Target, a bacterial non-canonical purine NTP phosphatase/PRRC1 domain-containing protein: MVETVVVSSQNRKEGLCALMAEFFRLDGCKDVRADAPGYMAPEKIVGSLKDHAPALTCRRTDTRGTAVILDTVLVEGGAVDLSDVVSRLQLFSSAVLAIEGELHLVVPQRVGGCDGEELTRALLKRLGLRANRIWSL

Starting design, a 71-residue minibinder: MRLRERFRTRSGDEYEMVYEDNRFIIYSSRGRKIVFKLPSSFAKSEEDYLEVFRILRELFEWLLDRRERRR

Modelled complex:
């Protein structure tokens, strides 16, 4: 069996998002939306203070139709806005809890000389939040 | 340029990843083949291609682990 995945994105962040979207499709997910060219955009999730659009959403084909929310956190090459990161994590974590969904986070391997996954896990612990998967990409 | 690396999953399954002809290819132990056509912006040097190998490995092993757990 041969499968072909084509990623056409112009920059690394969008290209990585598209690649993740295709892997969720390979895992059997449907209704894939991604912040990348060639995909339907993810819908904004409404918050009490601020609305945020995740980087990717999809739905599993299990019996519950489990929703998946994925966001890119601590993005490579940019200044980290901690207040925005906390706002996004709190909103997406609350959203997945309400619908018994999955939260995935994509973080760089290094953030300011530190391990990106370790920083993210420490932040989640401080906030009392959980993620189903942290991808250090 | 051509690159080839072999990997082993946590469960012991082997697979191979190859870069050739502007494509990244995974050959799974069960005869599956996944061809990735990525834009040139992803990788321009051998170091970049190895980084793409690492990313694809992490995603593919996640996919395999999930399929094993569903059995």
């Amino acid at each position: 069996m041969v499968e072909t995945v084509v990623v056409s994105s112009q920059n690394r962040k969008e290209g990585l998002c598209a690649l993740m979207a295709e892997f969720f499709r390979l895992d059997g997910c449907k209704d894939v939306r991604a912040d990348a060219p060639g995909y339907m955009a993810p819908e904004k999730i409404v918050g009490s203070l601020k609305d945020h659009a995740p980087a990717l959403t999809c739905r599993r084909t299990d019996t519950r139709g489990t929703a998946v929310i994925l966001d890119t956190v601590l993005v490579e090459g940019g200044a980290v806005d901690l207040s925005d990161v906390v706002s996004r994590l709190q909103l997406f974590s609350s959203a997945v809890l309400a619908i018994e969904g999955e939260l995935h986070l994509v973080v760089p391997q290094r953030v300011g000389g530190c391990d990106g996954e370790e920083l993210t896990r420490a932040l989640l612990k401080r906030l009392g939040l959980r993620a189903n998967r942290i991808w250090s990409l | 340029m051509r690159l080839r690396e072999r990997f082993r999953t946590r469960s012991g399954d082997e697979y191979e990843m190859v870069y050739e002809d502007n494509r990244f290819i995974i050959y799974s132990s069960r005869g599956r083949k996944i061809v990735f056509k990525l834009p040139s912006s992803f990788a321009k040097s051998e170091e970049d291609y190895l980084e793409v190998f690492r990313i694809l490995r992490e995603l593919f092993e996640w996919l395999l682990d999930r399929r094993e757990r569903r059995r």

The site centred on a hydrophobic patch formed by target L19, M20, F23, F24 and W135, flanked by the charged R12, D27 and R133. Binder helix 1 lay across this patch, while binder strand 4 paired with the target's N-terminal backbone. All structures and binding effects here came from computation, not measurement.

## Mutant 1

The binder was changed by R54->K, L63->F and R66->F, all in helix 1. R54 had hydrogen-bonded to target Q109 and S136, L63 had touched target L26 and D27, and R66 had formed a salt bridge with that aspartate. What followed for predicted binding was severe impairment. No reliable pose emerged, and the three effects could not be separated.

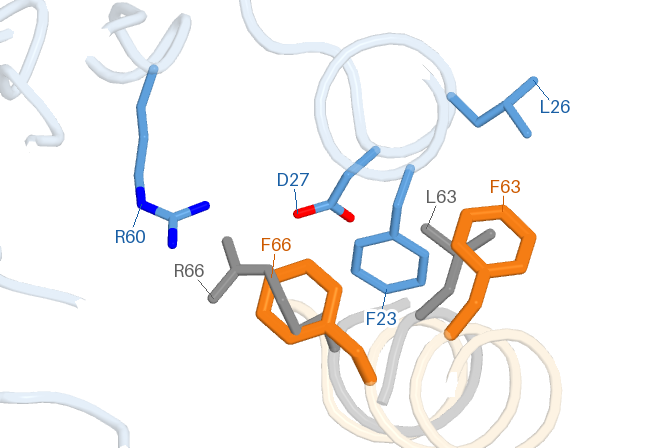
R66->F and L63->F near target F23, L26, D27 and R60, with old side chains gray, new ones orange and target residues blue. Only one of the repeated predictions is pictured each time, with dashes for its possible hydrogen bonds; the text counts only contacts that most of the models share.

## Mutant 2

R66->K replaced the helix arginine that paired with target D27, close to target R60. Predicted effect on affinity: strongly detrimental. Lysine kept the salt bridge, so charge alone seemed insufficient. Arginine's broader hydrogen-bonding group may have mattered, as may a new approach of binder R70 to the like-charged target R60.

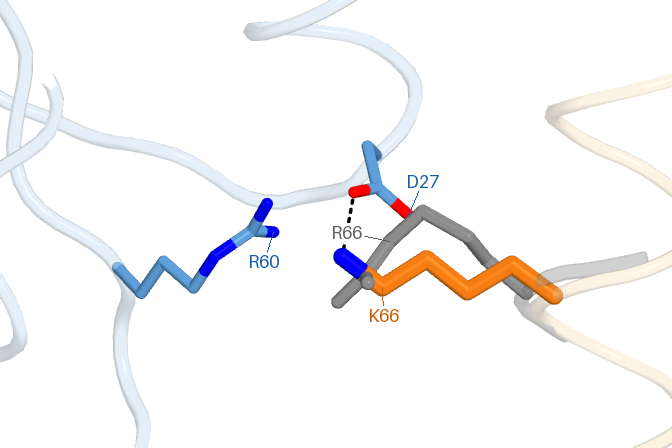
R66->K beside target D27 and R60.

## Mutant 3

F36->S and K37->R in strand 4 came with I55->Y in the helix. F36 had contacted target V5, L19 and F23, K37 had paired with the backbone of target V5 and V7, and I55 had met target L137. By prediction, this mutant bound far less tightly than the working design. Its placement was uncertain. Lost aromatic packing or crowding by tyrosine could have been responsible.

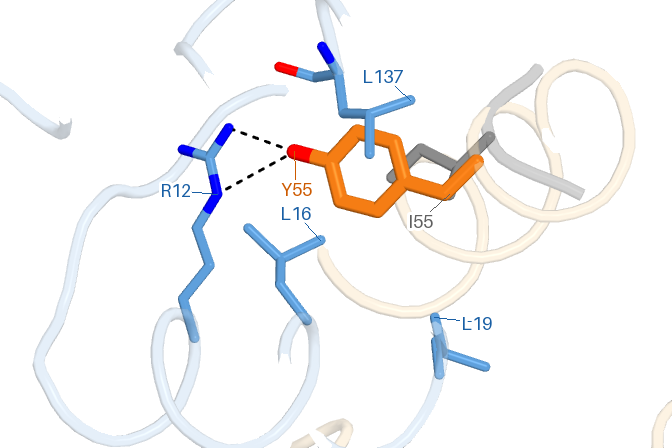
I55->Y among target R12, L16, L19 and L137.

## Mutant 4

Tried V35->S, R54->N and L63->S. Strand residue V35 had paired with the backbone of target E3 and V5; in the helix, R54 had reached target Q109 and S136, and L63 target L26 and D27. Binding dropped sharply, per model. Without a dependable pose, the loss of two nonpolar side chains was only a possible cause.

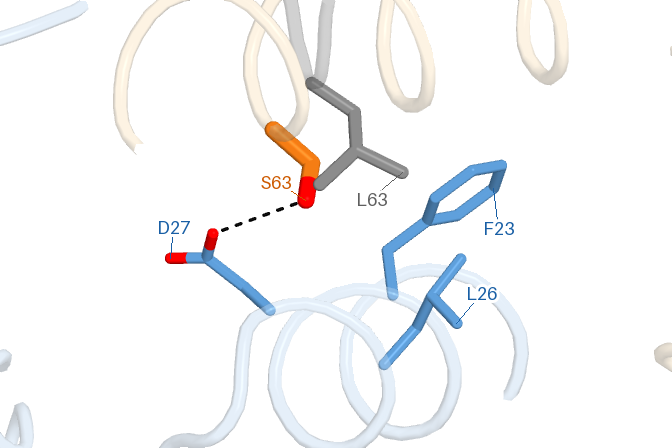
L63->S near target F23, L26 and D27.

## Mutant 5

The binder was changed by E58->D, shortening a helix glutamate that bridged to target R133 and rested on target W135. A large impairment of predicted binding followed. The complex could not be modelled with confidence. Since the charge was unchanged, shorter reach or aspartate's poorer fit in helices seemed the likelier cause.

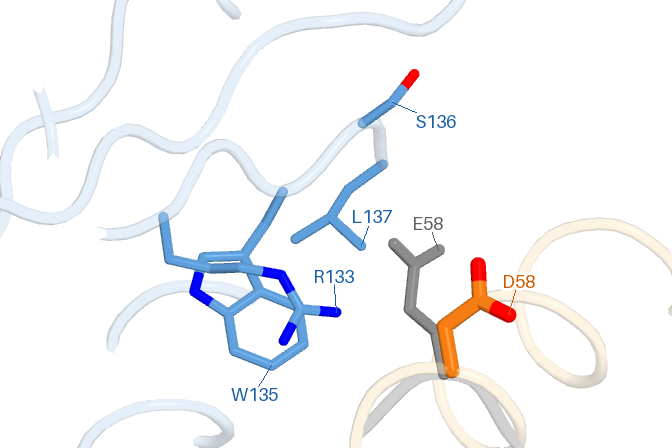
E58->D with target R133, W135, S136 and L137.

## Mutant 6

R67->I replaced an arginine, late in the helix, that hydrogen-bonded to the backbone of target L26. Expected effect on affinity: beneficial. Isoleucine made no lasting target contact, but binder F60 and L63 now met target F23, while binder L56 left it. The gain may therefore have come indirectly, from a resettled helix. R67->I was carried into the working design.

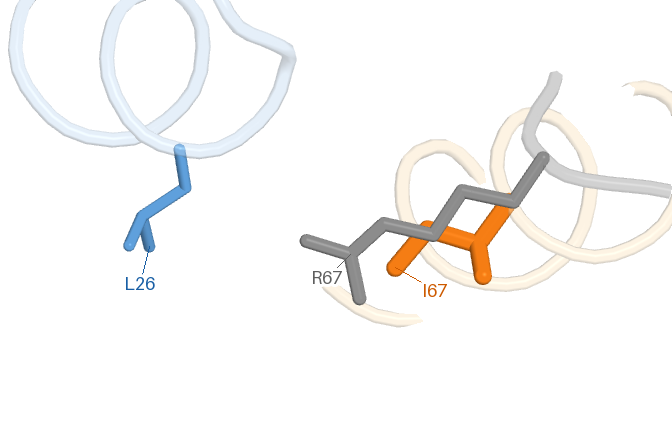
R67->I beside target L26.

## Mutant 7

F42->Y added a hydroxyl to a loop ring lying against target G15 and L19. Taken alone, it was predicted to make binding weaker than in the working design. Tyrosine touched target V7, S9, Q10, R12 and G15 and hydrogen-bonded to the S9 backbone, while binder P39 and S41 reached target Q10. These added contacts did not explain the decline.

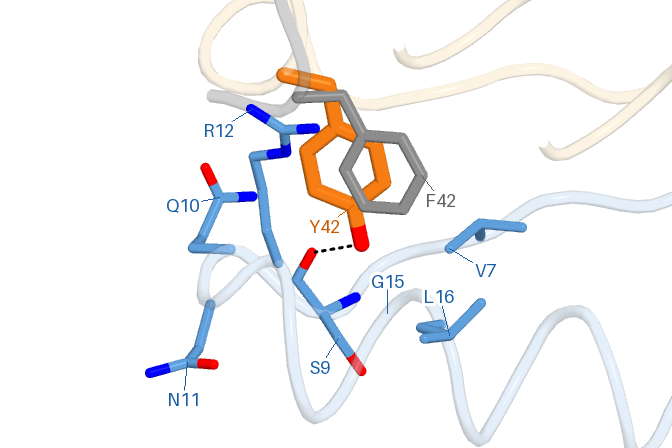
F42->Y near target V7, S9, Q10, R12 and G15.

## Mutant 8

Tried R66->K again, now alongside I67, at the helix position bridging to target D27. Modelled binding fell steeply. This time no trustworthy pose was found. The same result in both backgrounds suggested a need for arginine itself.

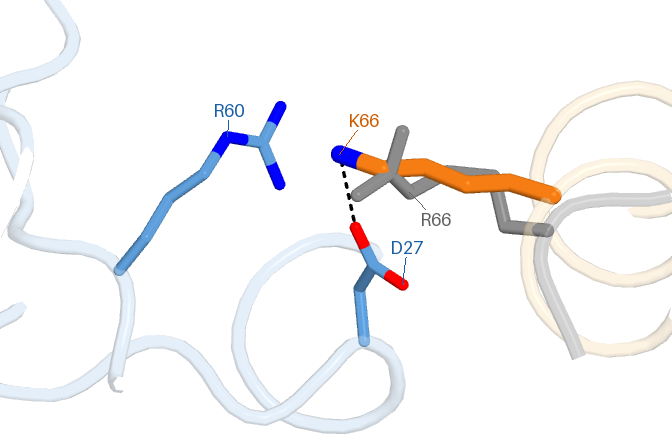
R66->K with target D27 and R60.

## Mutant 9

The binder was changed by K44->G, at a loop position without persistent target contact. The computed consequence was a major impairment of binding, with no well-defined pose. Contacts offered no explanation, though glycine may have loosened the loop leading into helix 1.

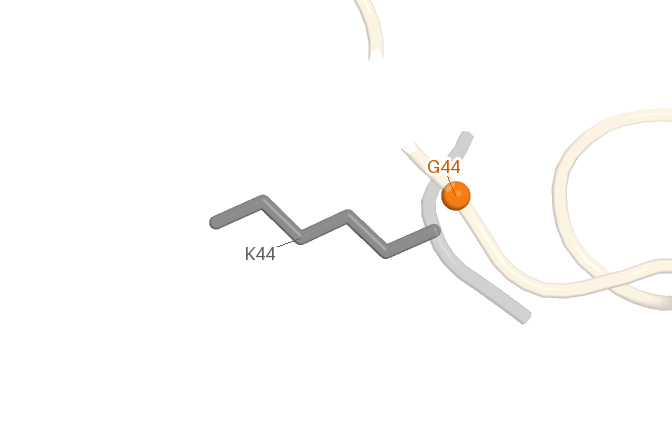
K44->G, with no target residue near enough to draw.

## Mutant 10

R32->V, W62->E and R70->K were combined. Loop residue R32 had formed a salt bridge with target E3; in the helix, W62 had covered target F23, F24, D27 and W135, and R70 had paired with target D27. Predicted effect on affinity: highly detrimental.

The binder shifted, V32 made no stable contact, and binder K33 lost its backbone pairing. K70 kept its bridge. E62 still touched target F23 and W135 and gained a bridge to target R133. Placing a charge among aromatic rings was a plausible cost, though not an isolated one.

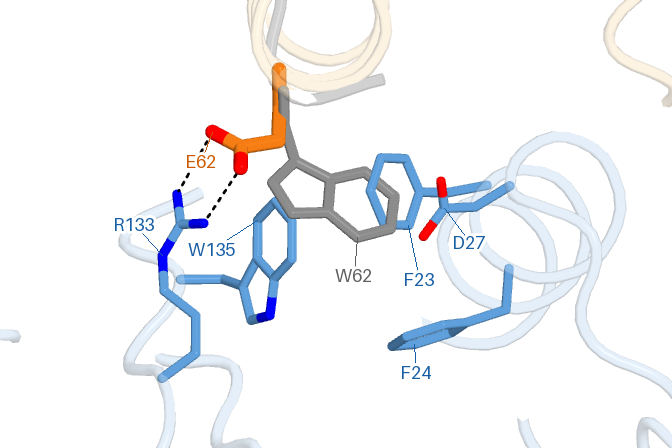
W62->E among target F23, F24, D27, R133 and W135.

## Mutant 11

P39->G, L63->R and R66->D altered a loop proline on target V7, a helix leucine on target F23, L26 and D27, and the arginine paired with that aspartate. This mutant was expected to bind much more weakly than the working design. No pose was convincing. A looser loop, a charge against nonpolar surface and repulsion from target D27 were all candidate causes.

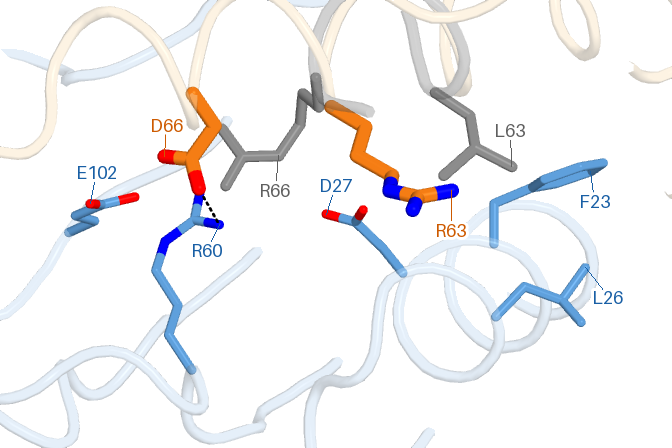
L63->R and R66->D near target F23, L26, D27 and R60.

## Mutant 12

Tried F42->Y in the loop with L56->A and E58->Q in the helix. F42 had touched target G15 and L19, L56 had also met that leucine, and E58 by now only grazed target R133 and W135 through L137. Binding rose, per model, and all three mutations entered the working design.

The pose shifted. Y42 lay against target R12, G15 and L16, A56 against target L19 and F23, and Q58 against target L137. Binder F24, F36 and L38 gained target L19, E22 and A18, respectively, while binder R32 and K33 lost contacts at the target's N-terminus. Because F42->Y alone had been unfavorable, one or both helix mutations apparently made the difference. Perhaps the small alanine let the binder reseat, while glutamine kept the reach that aspartate lacked.

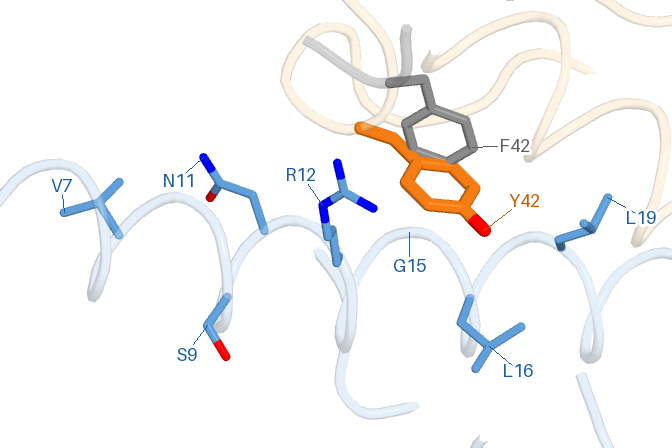
F42->Y near target R12, G15, L16 and L19.

## Mutant 13

The binder was changed by L38->M, at a loop leucine resting on target A18 and L19. Predicted binding was impaired. Methionine kept both contacts and added target G15, but binder F36 and A56 lost target L19. The longer side chain may have disturbed its neighbors' packing.

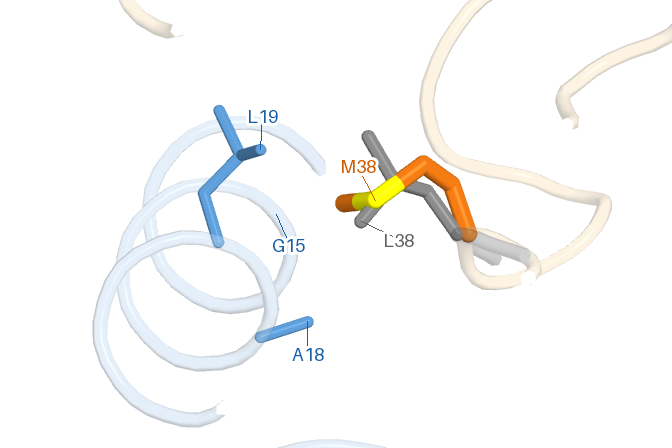
L38->M beside target G15, A18 and L19.

## Mutant 14

E51->D shortened the helix residue that formed a salt bridge with target R12. Effect on affinity: essentially none expected. Aspartate kept the bridge, although binder R54 came near the same arginine. Either acid seemed adequate, and the working design retained E51.

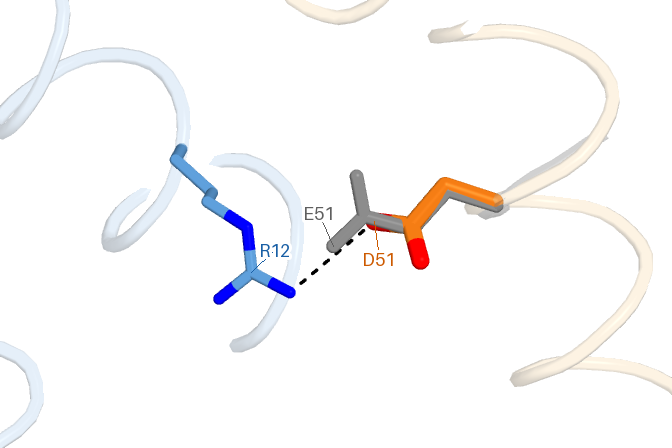
E51->D beside target R12.

## Mutant 15

K37->P replaced a strand 4 lysine that now only brushed target Y39. With this mutation alone, the binder was predicted to hold far less tightly than the working design. Proline skimmed target E22. Binder F36 and A56 lost target F23, binder W62 and L63 gained it, and W62 lost target F24. Lacking a backbone NH, proline may have distorted the strand that positioned F36.

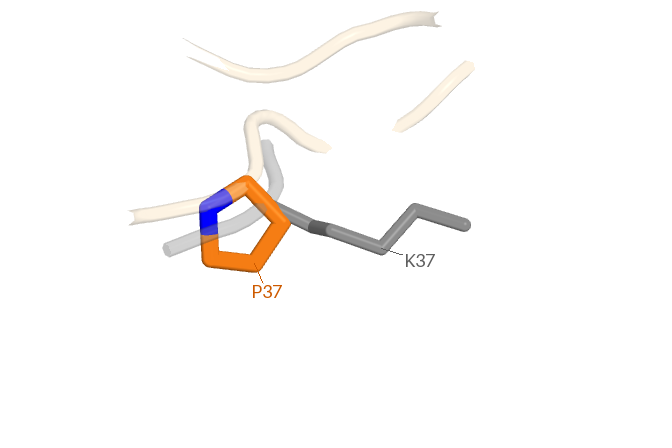
K37->P, with no target residue within drawing range.

## Mutant 16

Tried Y42->I, D48->M and R66->S. Loop residue Y42 had contacted target R12, G15 and L16; in the helix, D48 had no regular target partner and R66 had bridged to target D27. Computed binding dropped substantially. I42 touched target E14 and G15, M48 reached target R12, and S66 lost contact. The missing arginine fitted earlier results at 66, but its share remained unknown.

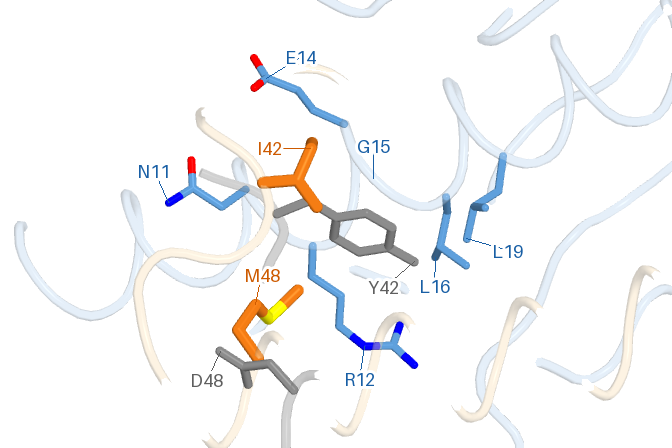
Y42->I and D48->M near target R12, E14, G15 and L16.

## Mutant 17

The binder's loops were changed by S29->R, L38->M and A43->K. Only L38 had consistently touched the target, at A18 and L19. What followed was a large impairment of predicted binding. Neither new basic residue engaged the target, and M38 kept only target L19. Binder F36 and A56 lost target F23, and binder Y42 lost target R12. Methionine probably contributed, given its effect alone, but the deeper fall suggested a role for the other mutations.

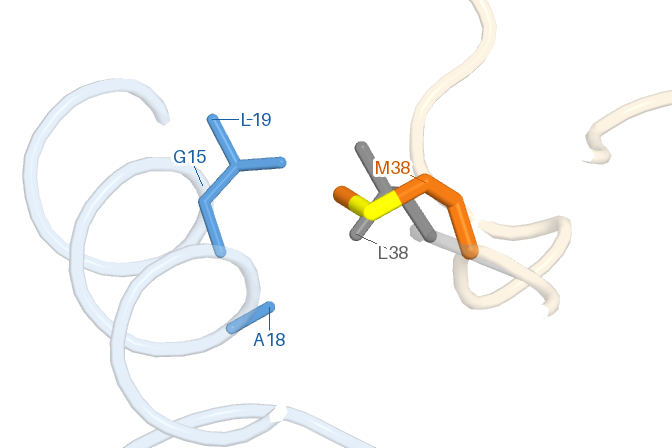
L38->M with target G15, A18 and L19.

## Final design and the target's preferences

The best design carried F42->Y, L56->A, E58->Q and R67->I and was predicted to bind far better than the start, in a confidently modelled pose: MRLRERFRTRSGDEYEMVYEDNRFIIYSSRGRKIVFKLPSSYAKSEEDYLEVFRIARQLFEWLLDRIERRR

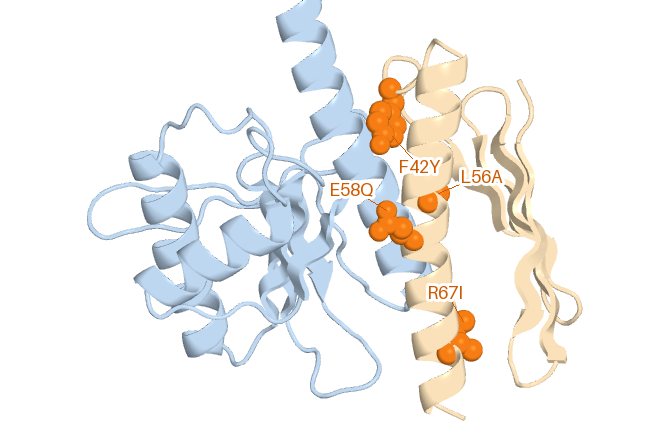
The final complex, with target pale blue, binder pale orange and side chains changed from the start as orange spheres.

The predictions favored nonpolar side chains over the target's hydrophobic patch: binder F36, I55, A56, L59 and F60 around target L19 and F23, binder W62 against target F24 and W135, and binder L63 against target L26. That picture rested on contacts and combined mutations, whereas the preference for leucine over methionine at binder position 38 was tested singly. At the edges, the predictions favored either acid at binder position 51, facing target R12, and specifically arginine at 66, joining binder R70 at target D27.

Isoleucine was preferred to arginine at binder position 67, while Y42, A56 and Q58 were supported only as a set. The predictions argued against aspartate at binder position 58, proline at 37, glycine at 44 and, less directly, polar replacements at 36, 62 and 63.